Mutating a minibinder against a DUF3617 domain-containing protein

The surface that the binder covers on this DUF3617 domain-containing protein spans helices, strands and loops, and mixes hydrophobic patches with charged side chains. The binder is a 75-residue, three-helix miniprotein. All structures and outcomes here are computed predictions, and none has been checked by experiment.

Target sequence: MVVALAGCDLGRPSALSAQIAARQEVLDPPQLWRAEQLASGGIAVAAVHVCAAEVHRAAFLRPGVEVNGRPCATFGPAVDTPRLHQTRCQADGRDFQVRIDSSGDPATAFTTTLAIRPLDALSPPTVVTRRYTIIGPCPKGWPVGRQARTALPELG

Starting binder: QEQEQLEEEAQELLEELEELAEEEEDEEIQYIALRQEDFFQFLKNNDFFSPGEKQGFIQSLIRFLRDYIRRVRRR

Co-folded model of the target and the binder:
């Protein structure tokens, strides 16, 4: 394999890598997002600040789907509009309907609600609600993807 | 265990894509490789998503990388 040296020199940016990174910052500038987990009633119960670019916002808009701590594999046709994604998924031999609603402005401040309903049982649906807000530039020294857990907003 | 295996597979594919980007000297491939690496680090380093959510995202990343690498090698 002629590429054995590629793994050995990963710590040094080339001129091309620097050029691409500069282009990326212009095309998709990273910003600091506040990501909040909401309980029923809209009260934030957990929050993080994360340095994210627009491409990472896709993970906010389309959260991963899990059942009992395991991924729920999507299948079949999907409804996919700017505010609604609806499909089915399977976990541990059971089928679920997945619905993701979003509201607000996906570029600056939005909320998602994920509802997972079993298709074959009396179990109540599982609902996860999250709120995402741009709060400023990424802190100095933070690469894209860097995060920090943050205190919930003070009420005073 | 399962997340560790998925992360290892994603890392191997990302390294393969980076090597392919250098071989092709193609700025678009290098851009995509950089974006996917940033996304992978984002998934690995955050505490906001649950383990099951992360696994689903990583499985989707692996599928994308396999398909994309195959397309680049075919052209």
């Amino acid at each position: 394999m002629v590429v054995a040296l590629a793994g050995c020199d990963l710590g040094r940016p080339s001129a091309l890598s620097a050029q691409i990174a500069a282009r990326q910052e212009v095309l998709d500038p990273p910003q600091l997002w506040r990501a909040e987990q909401l309980a029923s009633g809209g009260i934030a119960v957990a929050a993080v600040h994360v340095c994210a670019a627009e491409v990472h916002r896709a993970a906010f808009l389309r959260p991963g789907v899990e059942v009992n701590g395991r991924p729920c594999a999507t299948f079949g046709p999907a409804v996919d509009t700017p505010r609604l994604h609806q499909t089915r998924c399977q976990a541990d031999g059971r089928d679920f309907q997945v619905r993701i609603d979003s509201s607000g402005d996906p570029a600056t401040a939005f909320t998602t609600t994920l509802a997972i309903r079993p298709l074959d049982a009396l179990s109540p649906p599982t609902v996860v609600t999250r709120r995402y807000t741009i709060i400023g530039p990424c802190p100095k020294g933070w690469p894209v993807g860097r995060q920090a857990r943050t205190a919930l907003p003070e009420l005073g | 265990q399962e997340q560790e295996q998925l992360e290892e597979e994603a890392q191997e594919l990302l390294e393969e894509l980076e090597e392919l980007a250098e071989e092709e000297e193609d700025e678009e491939i290098q851009y995509i490789a950089l974006r996917q690496e940033d996304f992978f680090q984002f998934l690995k380093n955050n505490d906001f998503f649950s383990p099951g959510e992360k696994q689903g995202f990583i499985q989707s990343l692996i599928r994308f990388l396999r398909d994309y690498i195959r397309r680049v090698r075919r052209r």

Each mutant is made from, and compared with, the parent, meaning the best design so far. Mutations are always in the binder.

1. What does D47→S/F48→H/G52→D do to the starting design? Result: The predicted effect is strongly negative. In the parent, loop residue F48 lies against target A35, E36, Q37, V48, R130 and Y132, while D47 and G52 make backbone hydrogen bonds to target Q147 and E66, respectively. The mutant cannot be placed reliably. A smaller, more polar histidine may fill the site poorly, but any of the three mutations could be responsible.

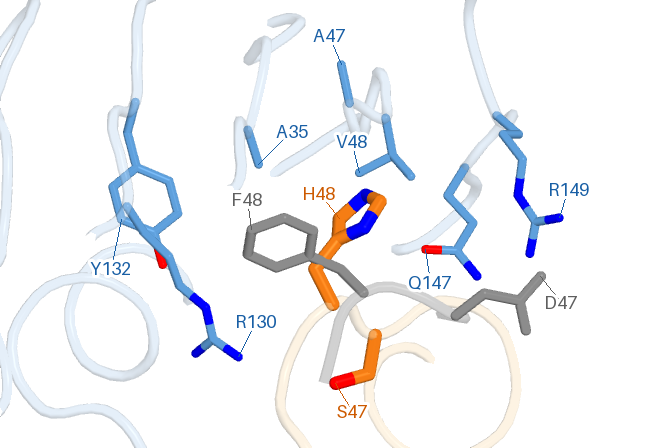
F48→H and D47→S near target V48, R130, Y132 and Q147, with old side chains gray, new ones orange and target residues blue. The close-ups each come from a single predicted structure, whose polar contacts are dashed; the text counts only contacts that most of the models share.

2. How does E19→I/F39→H/G56→F fare? Result: It is predicted to be beneficial and becomes the parent. On helix 3, G56 only grazes target P71, whereas F56 covers target G64, V65, P71, C72 and T74. H39 keeps little of the packing that F39 had, and position 19 has no lasting contact. Elsewhere, binder L34 gains target A21, and binder G52 loses its bond to target E66. Burying the new ring is the likeliest benefit, though it is not tested alone.

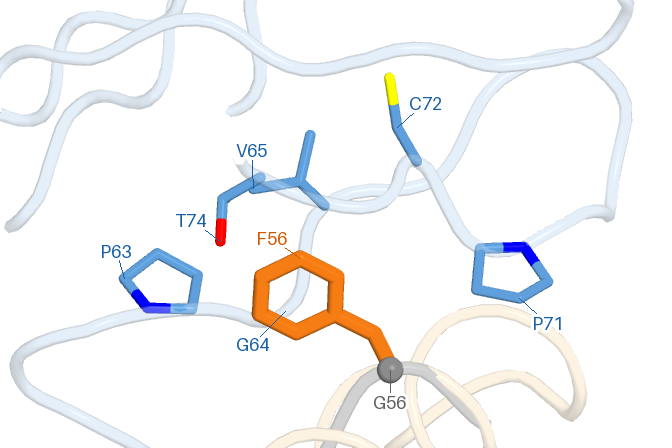
G56→F beside target G64, V65, P71, C72 and T74.

3. What follows from F48→W alone? Result: The modelled interaction gets stronger, and the mutation is carried forward. Tryptophan keeps the contacts with target A35, V48, R130 and Y132, reaches target E36 and Q37, and hydrogen bonds to Y132. Its broader ring and NH donor probably suit this partly polar site. The gain comes despite binder E27 and Y31 losing target I20, and E27 losing its salt bridge to target R23.

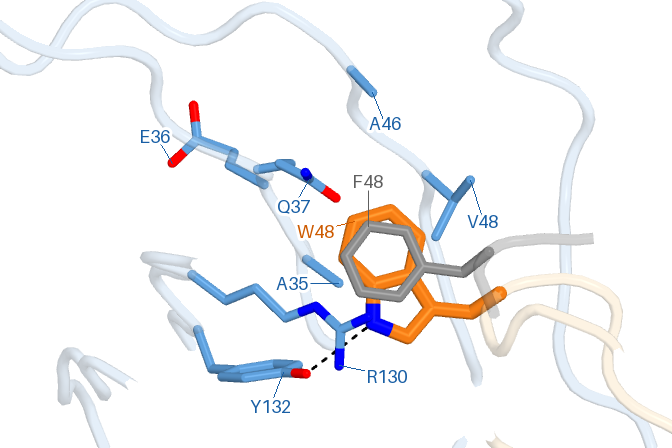
F48→W among target A35, E36, Q37, V48, R130 and Y132.

4. What is the effect of W48→F/Q55→S/Q59→R? Result: It is computed to be highly unfavorable. F48 still rests on the target's strands but loses target Y132, and neither S55 nor R59 keeps the glutamines' packing against target P71. The binder shifts, and its F56 leaves target G64 and V65, so the damage appears to span two patches.

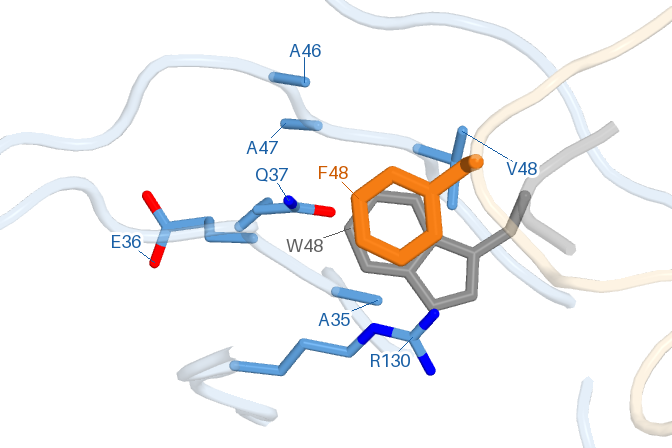
W48→F with target A35, Q37, A46, V48 and R130.

5. How does helix 2 respond to Q36→E/H39→Y/F40→L? Result: The set is predicted to strengthen binding, and this mutant is the new parent. H39 has no persistent contact in the previous parent, whereas Y39 leans on target H56, plausibly helped by its longer aromatic side chain. Binder positions 36 and 40 stay off the interface. Binder E27 also picks up target L16, I20 and the R23 salt bridge. No single mutation can take the credit.

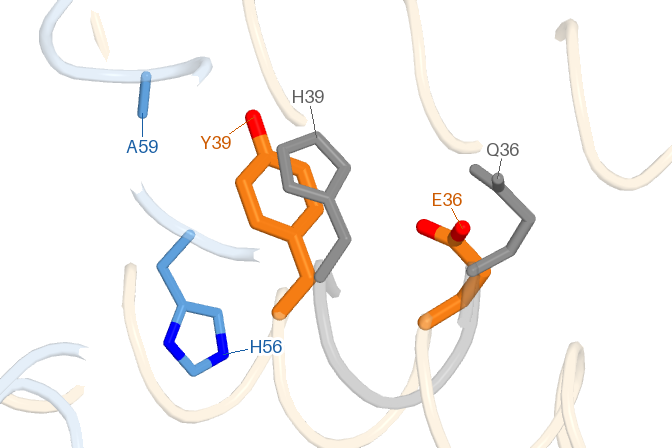
H39→Y and Q36→E, shown with target H56 and A59.

6. What happens with E22→N/Y31→F/E53→Y? Result: The mutant is predicted to be severely deleterious. The parent's E53, on helix 3, forms a salt bridge with target R130 and a hydrogen bond to the backbone of target G64. Binder Y31 touches target I20 and Q24, while E22 has no regular partner. No dependable bound structure emerges, perhaps because tyrosine cannot supply the charge that pairs with R130.

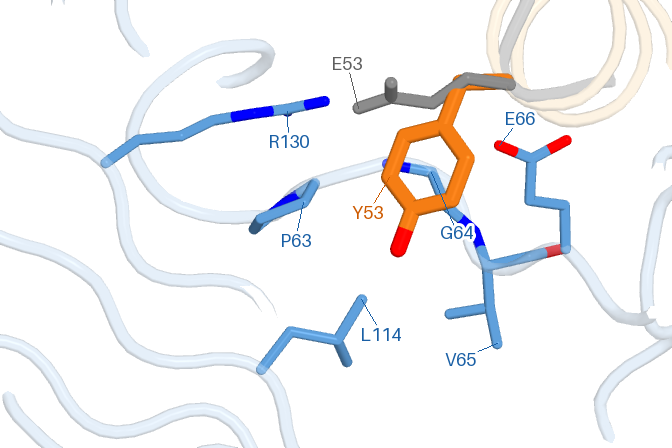
E53→Y near target G64, E66 and R130.

7. Does N45→L change the interaction? Result: The predicted effect is negative. At the end of helix 2, N45 hydrogen bonds to the backbone of target V144 and sits against target G145. Leucine keeps G145 and adds target P143, but its side chain cannot hydrogen bond. The added packing apparently fails to repay that loss.

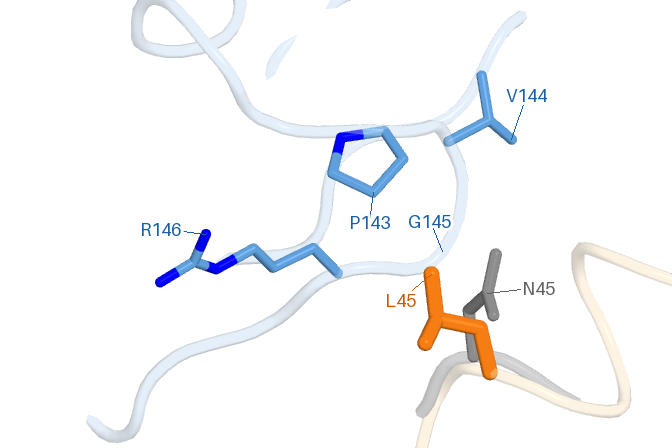
N45→L beside target P143, V144 and G145.

8. What comes of E22→G/F42→I/E53→A? Result: The modelled interaction gets much weaker. In the parent, F42 of helix 2 nestles among target A52, H56, F60, V144 and G145. The mutant's placement is uncertain, so the causes are inferred: isoleucine lacks the flat ring, alanine cannot pair with target R130, and glycine may loosen helix 1.

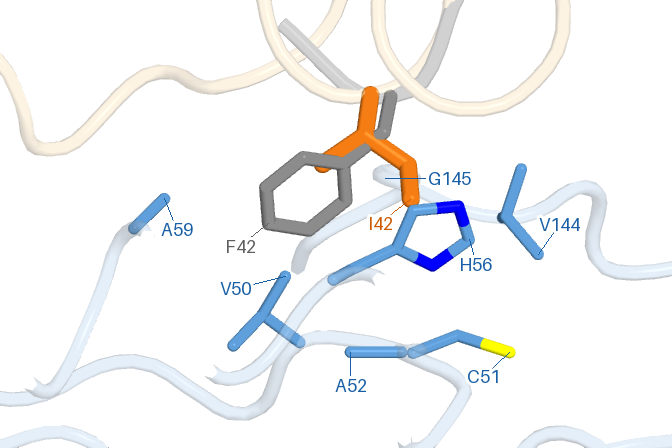
F42→I among target A52, H56, V144 and G145.

9. How does L34→M/D47→E/E53→I compare with the parent? Result: It is computed to be far less favorable. The parent's L34 lies on target S17 and I20, and its D47 bonds to target Q147 through the backbone. The mutant finds no clear binding position. Because the first two mutations are conservative, suspicion falls on isoleucine replacing the charged E53.

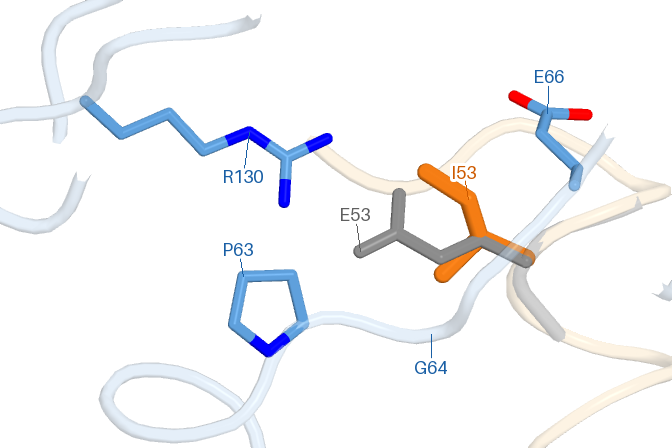
E53→I with target P63, G64, E66 and R130.

10. What about F42→W/F49→D/G52→N? Result: These mutations are predicted to weaken binding greatly. Binder F49 normally covers target A59 and F60, and binder G52 just brushes target E66, G69 and P71. The mutant's contacts cannot be assigned. Aspartate would put a charge on a hydrophobic patch, and tryptophan may be too bulky for the F42 site.

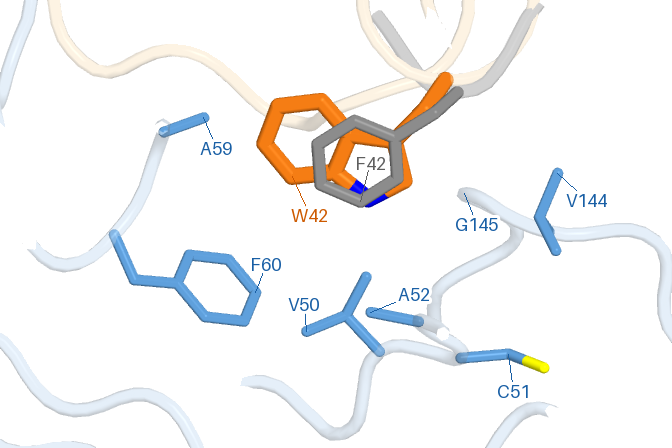
F42→W near target A52, F60, V144 and G145.

11. Where does L34→S/W48→Y/Q55→L lead? Result: The predicted effect is large and negative. The short S34 gives up target S17 and I20. Y48 retains target A35, V48, R130 and Y132, but loses target E36, Q37 and the hydrogen bond to Y132. L55 meets target P71 as glutamine did. A new salt bridge from binder E2 to target R70 seems insufficient to offset the losses.

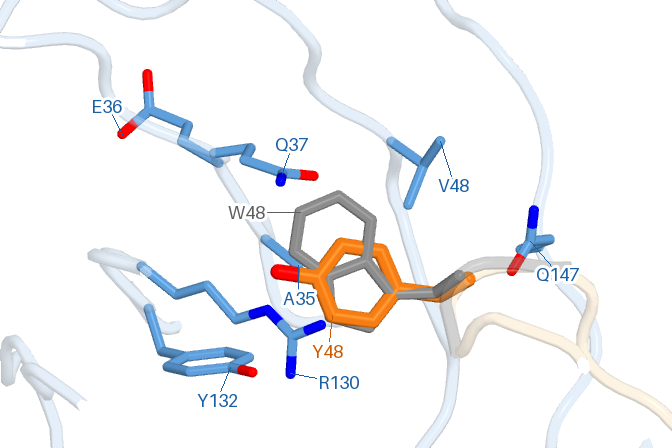
W48→Y among target A35, E36, Q37, V48 and Y132.

12. What does E27→M/D38→E/F42→L bring? Result: It is predicted to be strongly deleterious. In the parent, E27 pairs with target R23, and D38 only skims target H56 and V144. The mutant has no trustworthy bound arrangement. Methionine cannot form the salt bridge, and leucine may fit against target H56 and F60 less well than the F42 ring.

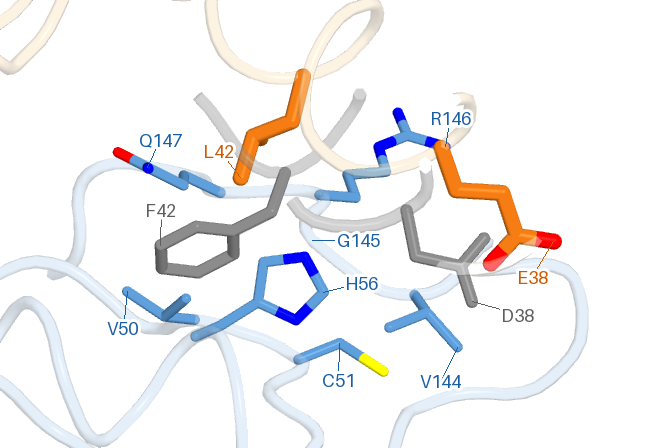
F42→L and D38→E with target V50, H56, V144 and G145.

13. What does the charge reversal E53→K do? Result: Predicted binding is much weaker. The parent's E53 sits near the like-charged target E66, which might seem to invite lysine, but it also pairs with target R130 and bonds to the target's G64 backbone. With this one mutation the binder can no longer be placed with confidence. Loss of the pairing, perhaps worsened by repulsion from R130, is the likely cause.

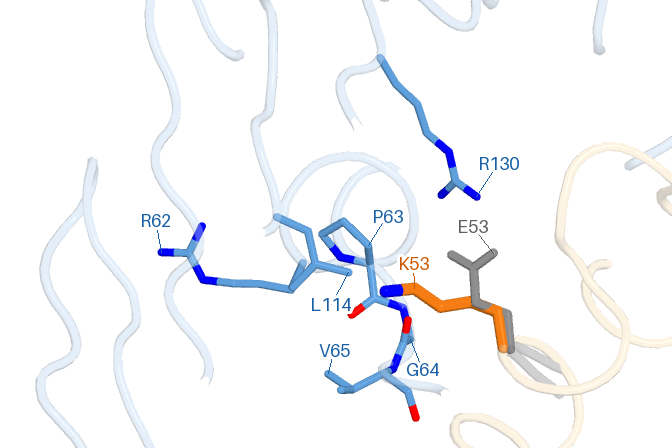
E53→K beside target P63, G64, V65 and R130.

14. How does F49→Y/Q55→N/F56→Y turn out? Result: It is computed to be very unfavorable. N55 and Y56 keep their predecessors' partners, but Y49 makes only glancing contact with target A59, F60 and R130. The binder moves, taking its E27 off target L16 and I20 and its Q30 off target S17. The hydroxyl at position 49 may be hard to accommodate on that nonpolar patch.

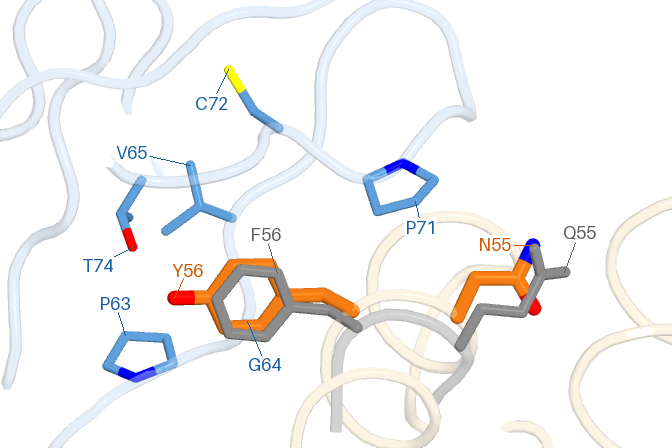
F56→Y and Q55→N near target G64, V65, P71 and T74.

15. What is predicted for Y31→V/W48→I/G52→V? Result: The modelled interaction becomes far weaker. The parent's Y31 spans target I20 and Q24, and its W48 spreads over the target's strands. Smaller branched side chains probably cover neither surface as well, and V52 could crowd the target loop around P71. The mutant's own contacts are too uncertain to separate these ideas.

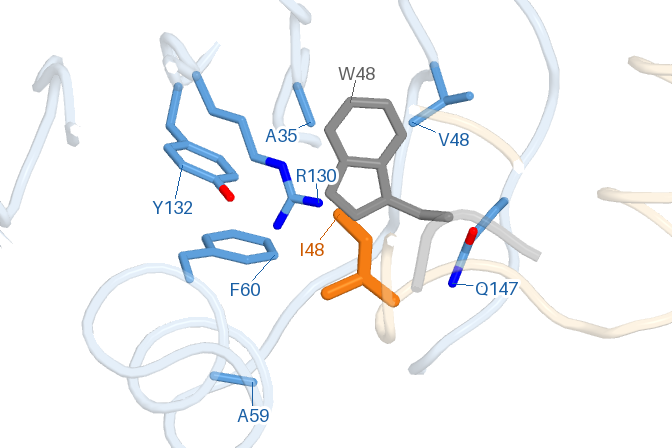
W48→I with target A35, V48, R130 and Y132.

16. How does the binder take E27→K/D47→N/F56→L? Result: The predicted effect is sharply negative. Lysine replaces the acidic partner of target R23 with a like charge, and leucine offers less surface than F56 to target V65, P71 and their neighbors. Either could matter, as could N47, but there is no convincing model of the complex to decide.

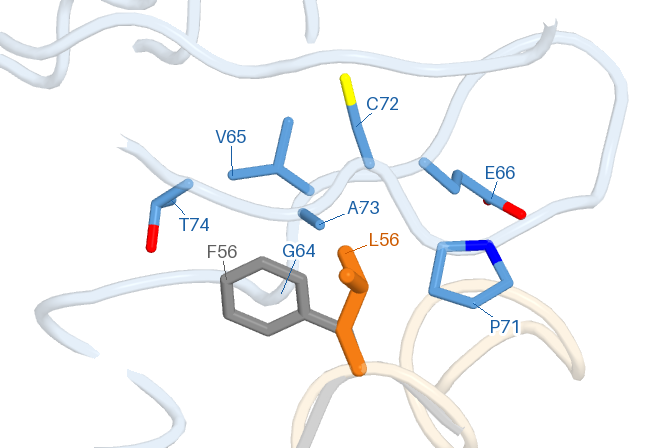
F56→L beside target G64, V65, P71, C72 and T74.

17. What changes with Y39→S/E53→T/Q59→A? Result: The mutant is predicted to be highly deleterious. It shortens three side chains that, in the parent, reach target H56, R130 and P71, respectively, and its binding mode is unresolved. Every replacement tried for E53 shares this outcome, which suggests that the carboxylate is needed.

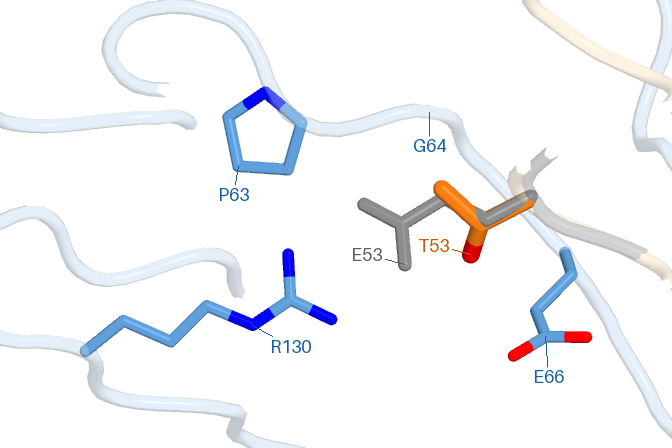
E53→T near target P63, G64, E66 and R130.

18. What does W48→F do by itself? Result: It is predicted to weaken binding substantially. F48 keeps target A35, V48, R130 and Y132 and the backbone bond to target Q147, but loses target E36, Q37 and the hydrogen bond to Y132. This isolates the value of tryptophan, which probably comes from its reach and its ring NH.

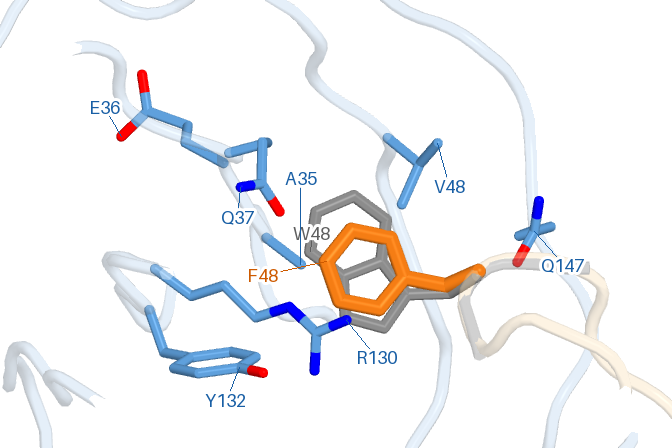
W48→F among target A35, E36, Q37, V48, Y132 and Q147.

The best design overall is mutant 5, which is computed to be far more favorable than the start and differs from it by E19→I/Q36→E/F39→Y/F40→L/F48→W/G56→F.

Final binder: QEQEQLEEEAQELLEELEILAEEEEDEEIQYIALREEDYLQFLKNNDWFSPGEKQFFIQSLIRFLRDYIRRVRRR

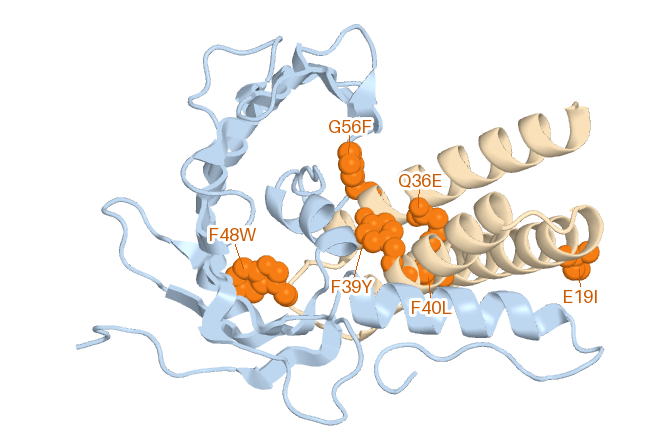
The final complex, with the target pale blue, the binder pale orange and side chains that differ from the start as orange spheres.

What does this target want from a binder? The predictions favor aromatic side chains on several patches, supported by specific polar contacts. Single mutations give the firmest evidence: tryptophan at binder position 48 against the target's strands and Y132, glutamate at 53 facing target R130 and G64, and, less strongly, asparagine at 45 bonding to the backbone of target V144.

Combined mutations give more tentative support to binder F56 on the target's V65 and P71 patch, F42 and F49 around target F60, and Y39 against target H56. Binder E27, Y31 and L34 extend the interface along the target helix bearing I20 and R23, supplying an acid, a ring and an aliphatic side chain.

The predictions disfavor smaller side chains at binder position 48, a neutral or positive residue at 53, and trading the hydrogen bond at 45 for hydrophobic bulk. With less certainty, they also argue against polar groups at 49 and against replacing phenylalanine at 42 or 56.